Substitutions in a minibinder against blasticidin-S deaminase

The starting design was a 73-residue minibinder that laid two helices against its target, blasticidin-S deaminase from Pseudomonadota. Every structure and effect on binding described here was computed rather than measured.

Target sequence: MERIELSPDDLSLIKEAEKIINQHYLEDWHHIAVACRGKSGKVYVSVNMDTYVGSMAVCAEPIAMGQAVLEGDVPFTTIVAVRKPRPSQDDQNMKVVSPCGKCREMIADYAPFSEVILNEEGELFKTPIQNILPYKYMSNKSKTERHK

Starting binder sequence: NLMIERYKAKIAKVDRQIAAVRQEQIALFDRKMRGDIDHESYMREFYRLRREASALYERQKRFWKRLRELLAQ

Modelled complex:
């Protein structure tokens, strides 16, 4: 899998996500923040929305992406998710986490050239979205492209 | 150290090349969204730009590895 070294802008994106989750953390409700960089360079941030019915929870990635869509700032170029640990955990470091499969599908459709910042055993890097979603299903029927 | 400055310059150049490919990728995506390019042509250009970006990232990785080695001497 291609591993791209993080730029200063990528490190800044992680810091934005860390800042947001520190501001909005609420145990059992908000523990992941996302930051994505739109094509303009503008940063969009969000937190996850947990729920009593777990299947209804909404990941942070669609929320940040939706803001970029509303601003006309897709395709976004880089996206990262950061998890803040529960206060009871021994390791209190915030960590970059991978997007779930649903979010990988959405990232690939809205920003096929985007790179996702990942963490493997403490090593931070980024990779094209296709590398974490191999053989992605694509519609075989014609689909109207998103218009300008 | 002349070698350190040389590799810093190589990194700066490859970073500019990566940024230029990024702009081409954005432009290609915009053409697709406007319907200004057929699917087969889009996919051909998509993979061409991805290969170009990957080659530049591999070069960038090698330059950083060499620079870190020089700084560790």
């Amino acid at each position: 899998m291609e591993r791209i070294e993080l730029s200063p802008d990528d490190l800044s994106l992680i810091k934005e996500a860390e800042k947001i989750i520190n501001q909005h953390y609420l145990e059992d409700w908000h523990h992941i923040a996302v930051a994505c960089r739109g094509k303009s360079g503008k940063v969009y941030v969000s937190v996850n929305m947990d729920t009593y019915v777990g299947s209804m929870a909404v990941c942070a990635e669609p929320i940040a992406m939706g803001q970029a869509v509303l601003e006309g700032d897709v395709p976004f170029t880089t996206i990262v998710a950061v998890r803040k640990p529960r206060p009871s955990q021994d390791d209190q470091n915030m960590k970059v986490v991978s997007p779930c499969g649903k979010c990988r599908e959405m990232i690939a459709d809205y920003a096929p050239f985007s790179e996702v910042i990942l963490n493997e055993e403490g090593e931070l890097f980024k990779t094209p979205i296709q590398n974490i979603l191999p053989y992605k299903y694509m519609s075989n029927k014609s689909k109207t492209e998103r218009h300008k | 150290n002349l070698m350190i400055e040389r590799y810093k310059a190589k990194i700066a150049k490859v970073d500019r090349q990566i940024a230029a490919v990024r702009q081409e990728q954005i432009a290609l995506f915009d053409r697709k969204m406007r319907g200004d390019i057929d699917h087969e042509s889009y996919m051909r250009e998509f993979y061409r730009l991805r290969r170009e970006a990957s080659a530049l990232y591999e070069r960038q990785k090698r330059f950083w590895k060499r620079l870190r080695e020089l700084l560790a001497q």

Binder Q25 and L28 in helix 1 and F46 in helix 2 gathered around target F113, while binder F29 rested on target P75 and P112. Binder Y57 lay against target I4 and E115. Salt bridges joined binder R22, D30, K32 and R68 to target E115, K39, E145 and E5, respectively. Each trial modified the best design so far, called the parent, and was compared with it.

1. Q25M+L28F+S54A+Q60R changed two neighbours of target F113, a serine hydrogen-bonded to target E2, and a glutamine that grazed target I4. The set was predicted to reduce affinity and was dropped. The variant could not be placed reliably on the target. Alanine cannot keep the serine's hydrogen bond, but any of the four changes may have contributed.

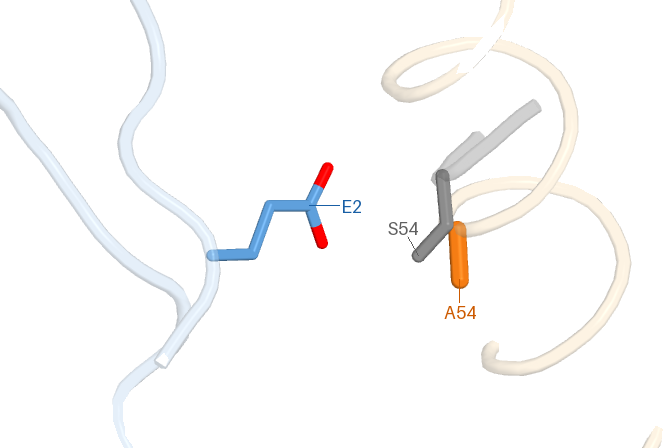
S54A is shown beside target E2, with the old side chain gray, the new one orange and the target residue blue. Here and below, any dashes link polar atoms that lie close in one sampled model; only those that persist from model to model count as bonds in the text.

2. In L28W+D30Y+M33K+Q60W, the original side chains touched target F113, K39, R146 and, faintly, I4. These substitutions were expected to weaken the complex, so the parent stayed. No dependable binding geometry emerged. Plausibly, losing the acid opposite target K39 and placing a lysine near target R146 spoiled the match of charges.

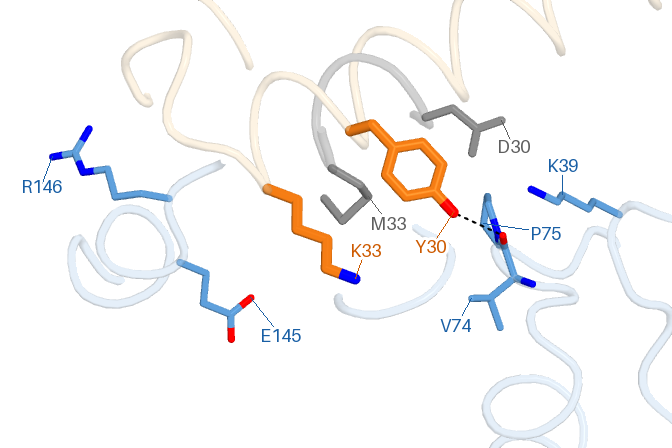
M33K and D30Y are shown with target K39, V74, P75, E145 and R146.

3. D30E+F46Y lengthened the acid paired with target K39 and added a hydroxyl to the ring lying on target P112, F113 and Q130. The pair outperformed the parent in the prediction and was carried forward. Binder E30 kept the salt bridge, while Y46 kept the packing and added hydrogen bonds to target Q130 and the backbone of P112. Binder I26, F29 and L49 gained contacts with target P75, Y110 and F113, respectively, although binder M33 left target R146. The new hydrogen bonds offered a likely explanation, but neither substitution was tested alone.

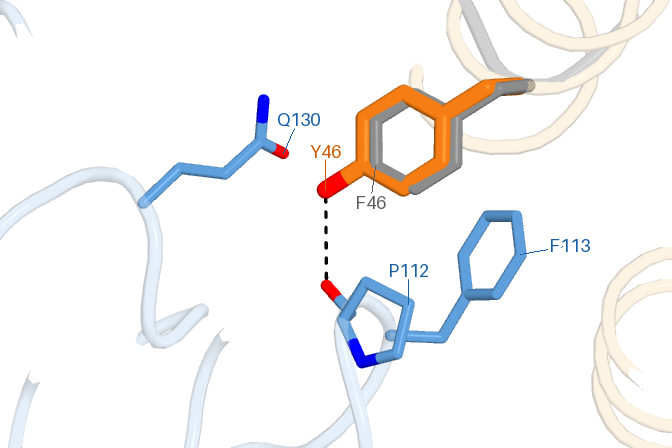
F46Y is shown with target P112, F113 and Q130.

4. E30R+Y47E+Y57T+R68Y replaced the partners of target K39 and E5 at binder positions 30 and 68. It also removed Y47, which brushed target Q130, and Y57, which lay on target I4 and hydrogen-bonded to E115. The computed effect was lower affinity, and the parent was retained. The variant's placement was uncertain, but giving up two charge pairs and an aromatic contact could account for the decline.

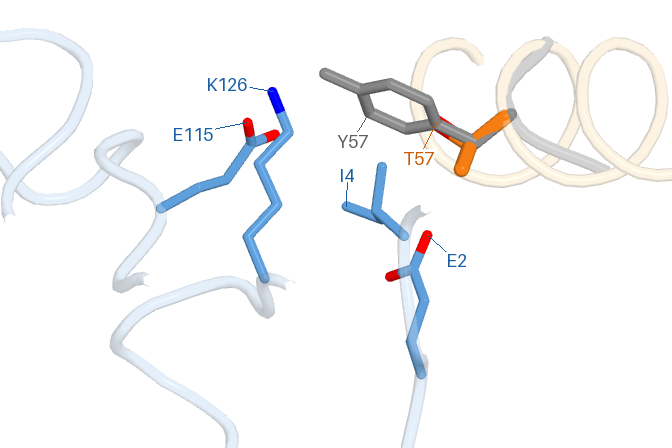
Y57T is overlaid on the parent's pose, with target E2, I4, E115 and K126.

5. R22Q+R50K replaced an arginine in each helix. Binder R22 touched target T77, paired with E115 and hydrogen-bonded to the F113 backbone; binder R50 paired with target E2 and lay against F113 and P128. The complex was expected to be much weaker, and the pair was discarded. New contacts could not be assigned with confidence. Glutamine lacks arginine's charge and lysine its broad hydrogen-bonding head, so either loss may have mattered.

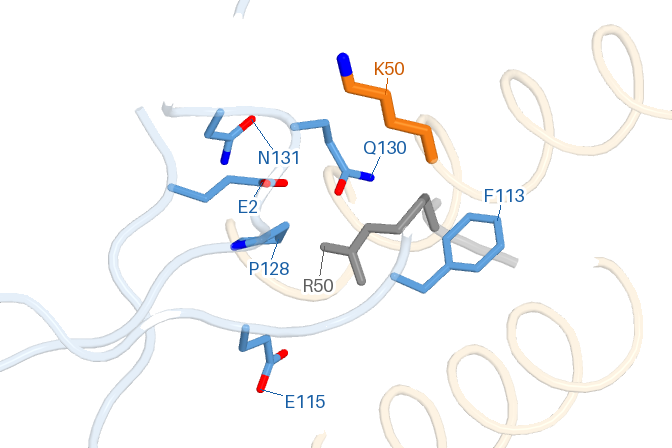
R50K is shown with target E2, F113, E115, P128, Q130 and N131.

6. W64R exchanged a helix 2 tryptophan that only skimmed target E5. In the model it far outperformed the parent and took its place. Binder R64 formed a salt bridge with target E5, and binder K61 gained a hydrogen bond to the backbone of target R3. Binder R22 traded packing on target T77 for a bond to its backbone and settled against target E115. As the only substitution, W64R earned the credit, probably because a long cation suited the nearby acid better than a neutral ring did.

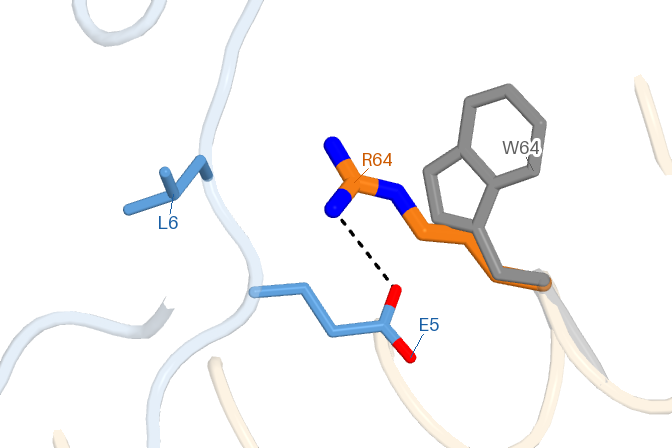
W64R is shown with target E5 and L6.

7. R22E+Y46F reversed the charge facing target E115 and removed the hydroxyl bonded to target P112 and Q130. Predicted affinity fell sharply, and the parent stood. The model settled on no trustworthy arrangement. Repulsion between binder E22 and target E115 was a likely cause, perhaps compounded by the lost hydrogen bonds.

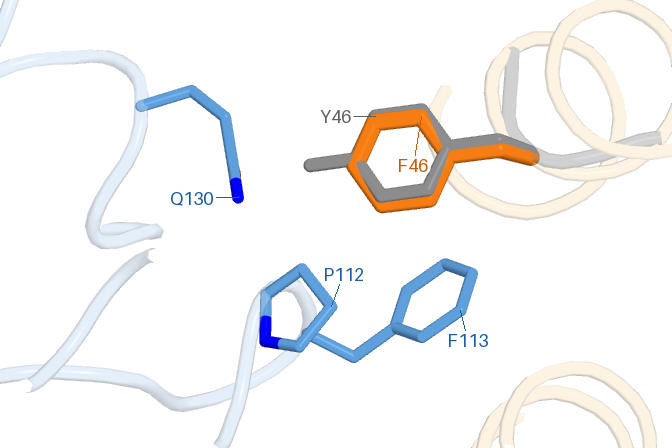
Y46F is overlaid on the parent's pose, with target P112, F113 and Q130.

8. R22Y+Q25W put aromatic rings into helix 1, where the arginine had engaged target T77, F113 and E115 and the glutamine had touched target F113. The pair was expected to weaken the complex greatly and was not kept. With no reliable structure, the reason remained an inference: tyrosine could not supply the salt bridge, and the rings may have crowded the site.

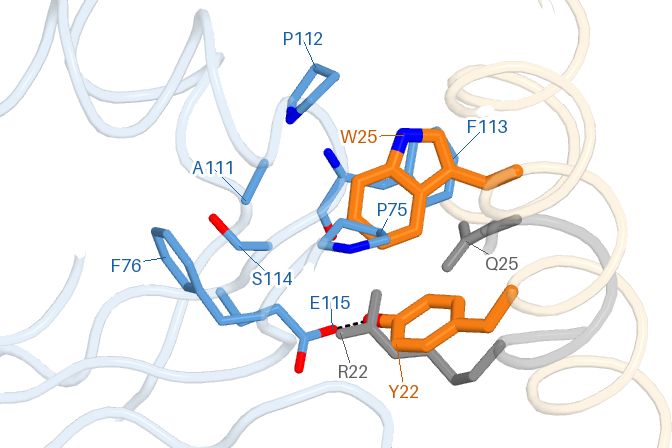
R22Y and Q25W are shown with target residues including P75, P112, F113 and E115.

9. F29Y+Y46I altered the ring resting on target P75, Y110 and P112 and the tyrosine engaging target P112, F113 and Q130. The variant fell far short of the parent in the prediction and was set aside. Its position on the target was unresolved. Isoleucine offers neither a flat face nor a hydroxyl, and the added hydroxyl at binder position 29 may also have fitted poorly.

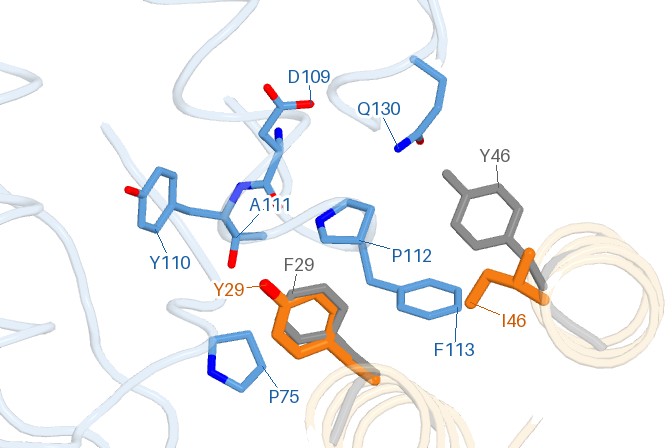
F29Y and Y46I are overlaid on the parent's pose, with target residues including P75, Y110, P112, F113 and Q130.

10. E30R+Y46F+R50K+Y57H changed the partner of target K39 and three helix 2 residues then hydrogen-bonded to target P112 and Q130, N131, and E115, respectively. A large loss of affinity was predicted, leaving the parent in place. No clear binding mode emerged. An arginine facing target K39 was probably unfavorable, though its cost could not be separated from the milder exchanges.

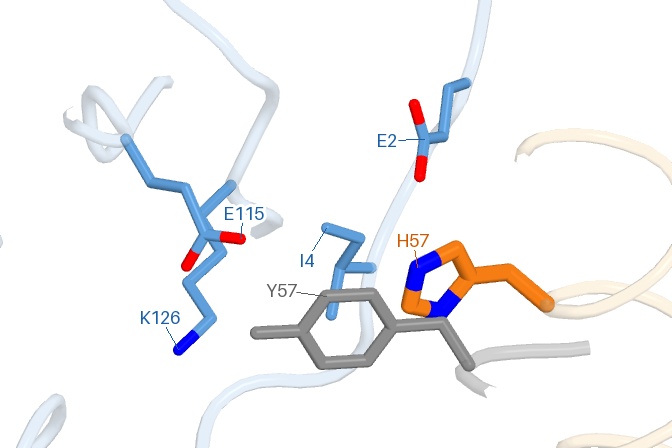
Y57H is shown with target E2, I4, E115 and K126.

11. E30Y+S54N+Y57K+R64N replaced side chains making polar contacts with target K39, E2, E115 and E5, in that order. A much weaker complex was expected, and the set was rejected. Binder Y30 hydrogen-bonded to target K39 and the V74 backbone, and binder K57 paired with target E115, but neither asparagine held a contact. The binder shifted, reaching target K143 while its R22 lost bonds to the target backbone at T77 and F113. The new contacts apparently could not repay these losses and that of the R64 salt bridge.

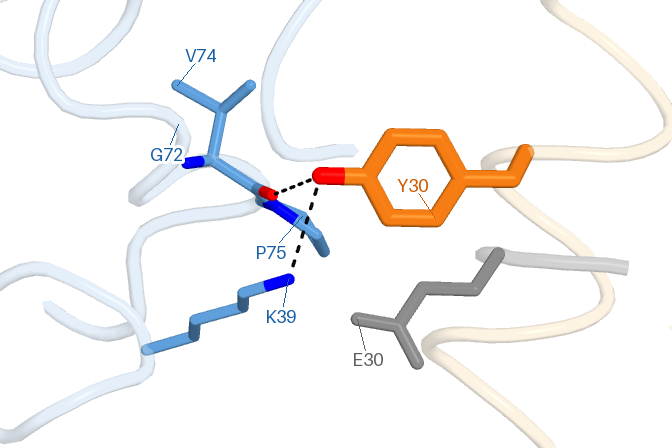
E30Y is shown with target K39, G72, V74 and P75.

12. L2P+K10L+Y47K+A53M changed two positions in each helix, none in steady contact with the target. The set surpassed the parent in the prediction and was carried forward. The new residues made no lasting contacts either. Binder R22 returned to packing on target T77, giving up its bond to that backbone and its packing on target E115, and binder K61 lost its bond to target R3. The contacts did not explain the gain.

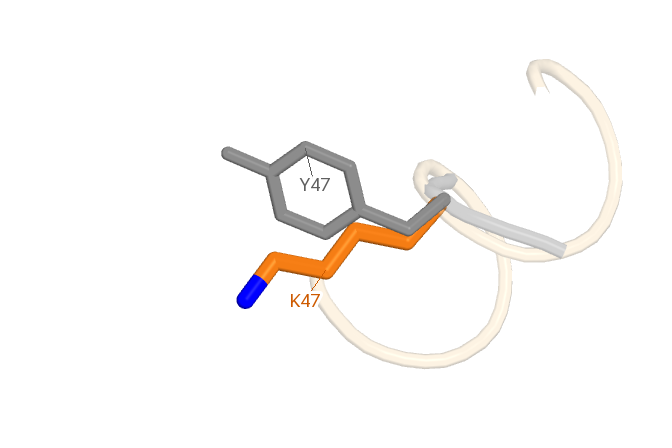
Y47K is shown with no target residue near enough to draw.

13. F29Y+M33Y+H39N+R64Y altered the ring on target P75, Y110 and P112, two residues that grazed target T144 and E145, and an arginine paired with target E5. Computed affinity dropped steeply, so the parent remained. Binder Y29 added a hydrogen bond to the target Y110 backbone, and binder Y33 engaged target R146 and H147. Binder N39 held no contact, however, and Y64 scarcely reached target E5. Losing the salt bridge probably outweighed the additions, in keeping with trial 6.

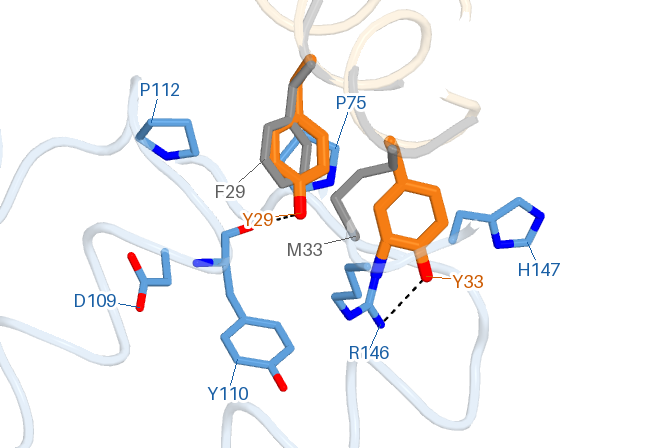
F29Y and M33Y are shown with target P75, D109, Y110, P112, R146 and H147.

14. K8R exchanged a helix 1 lysine that had no stable target contact. It was expected to leave the complex about as strong and was not adopted. The arginine also stayed clear of the target, so conserving the charge there presumably changed little.

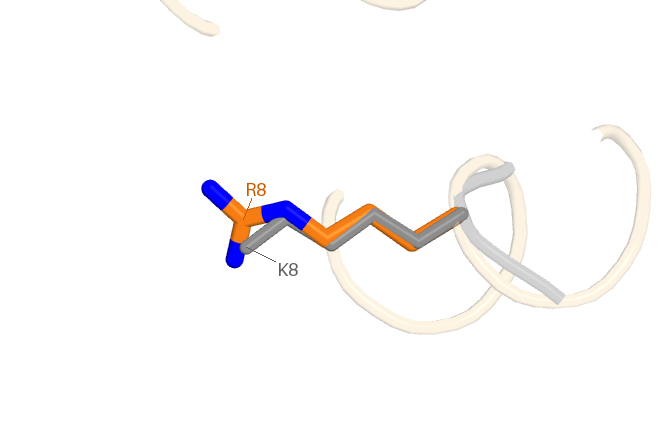
K8R is shown with no target residue near enough to draw.

15. I26L+F29A changed the helix 1 isoleucine on target K39 and P75 and the phenylalanine on target P75, Y110 and P112. The modelled variant underperformed the parent by a wide margin and was dropped. Binder L26 kept its contacts and added target T77, while binder A29 touched target P75, P112 and F113 but lost Y110. A methyl group probably could not fill the space left by the ring, although the leucine may have shared the blame.

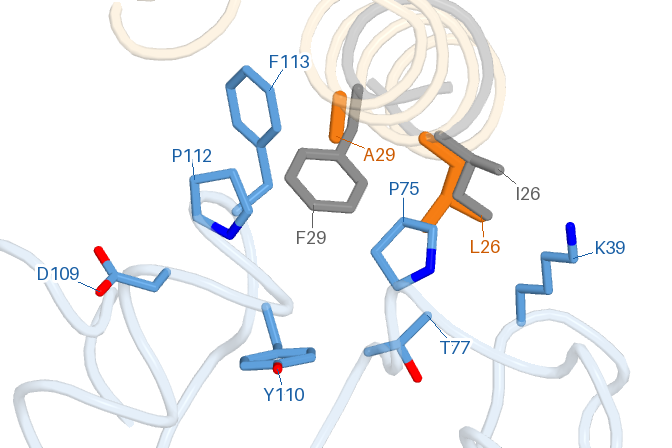
F29A and I26L are shown with target residues including K39, P75, T77, Y110, P112 and F113.

16. F63Y added a hydroxyl to a helix 2 ring with no persistent target contact. It roughly matched the parent in the prediction, and the parent was kept. The tyrosine found no target partner either, which likely explained the indifference.

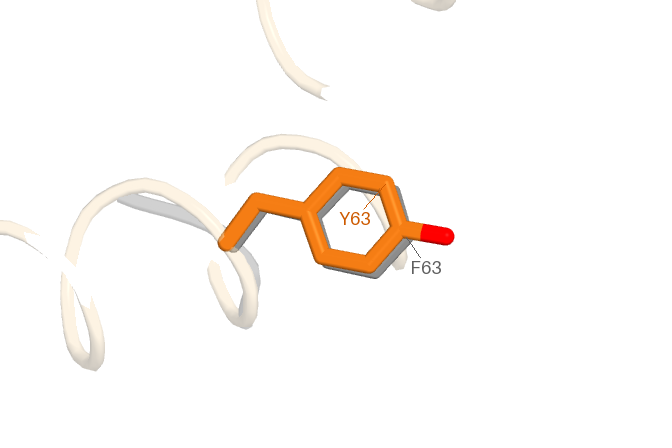
F63Y is shown with no target residue near enough to draw.

The best design came from trial 12 and carried L2P+K10L+D30E+F46Y+Y47K+A53M+W64R. Its interface was modelled with confidence, and its predicted binding was far better than that of the starting design.

Final binder sequence: NPMIERYKALIAKVDRQIAAVRQEQIALFERKMRGDIDHESYMREYKRLRREMSALYERQKRFRKRLRELLAQ

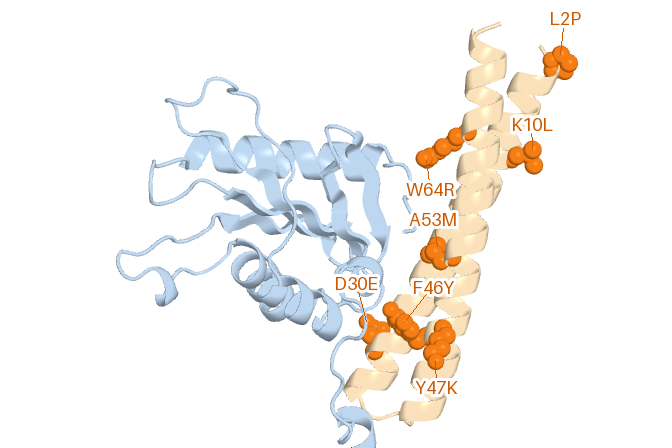
The final complex is shown with the target pale blue, the binder pale orange and side chains that differ from the start as orange spheres.

The predictions favored a binder that covered target P75, P112 and F113 and matched the charges around them. Binder I26, F29 and Y46, supported by Q25, L28 and L49, supplied the packing, with a ring apparently preferred at position 29 and a hydrogen-bonding ring at 46. Binder Y57 similarly combined packing and hydrogen bonding at target I4 and E115. Around this patch, the favored design set an acid at position 30 against target K39, arginine at 22 against target E115, arginine at 50 and serine at 54 against target E2, and arginines at 64 and 68 against target E5. Only the benefit of R64 was isolated; the other preferences rested on combined substitutions or on contacts alone. The predictions argued against removing or reversing these charges, shrinking the interface rings, or trading established salt bridges for new contacts at the edge of the site.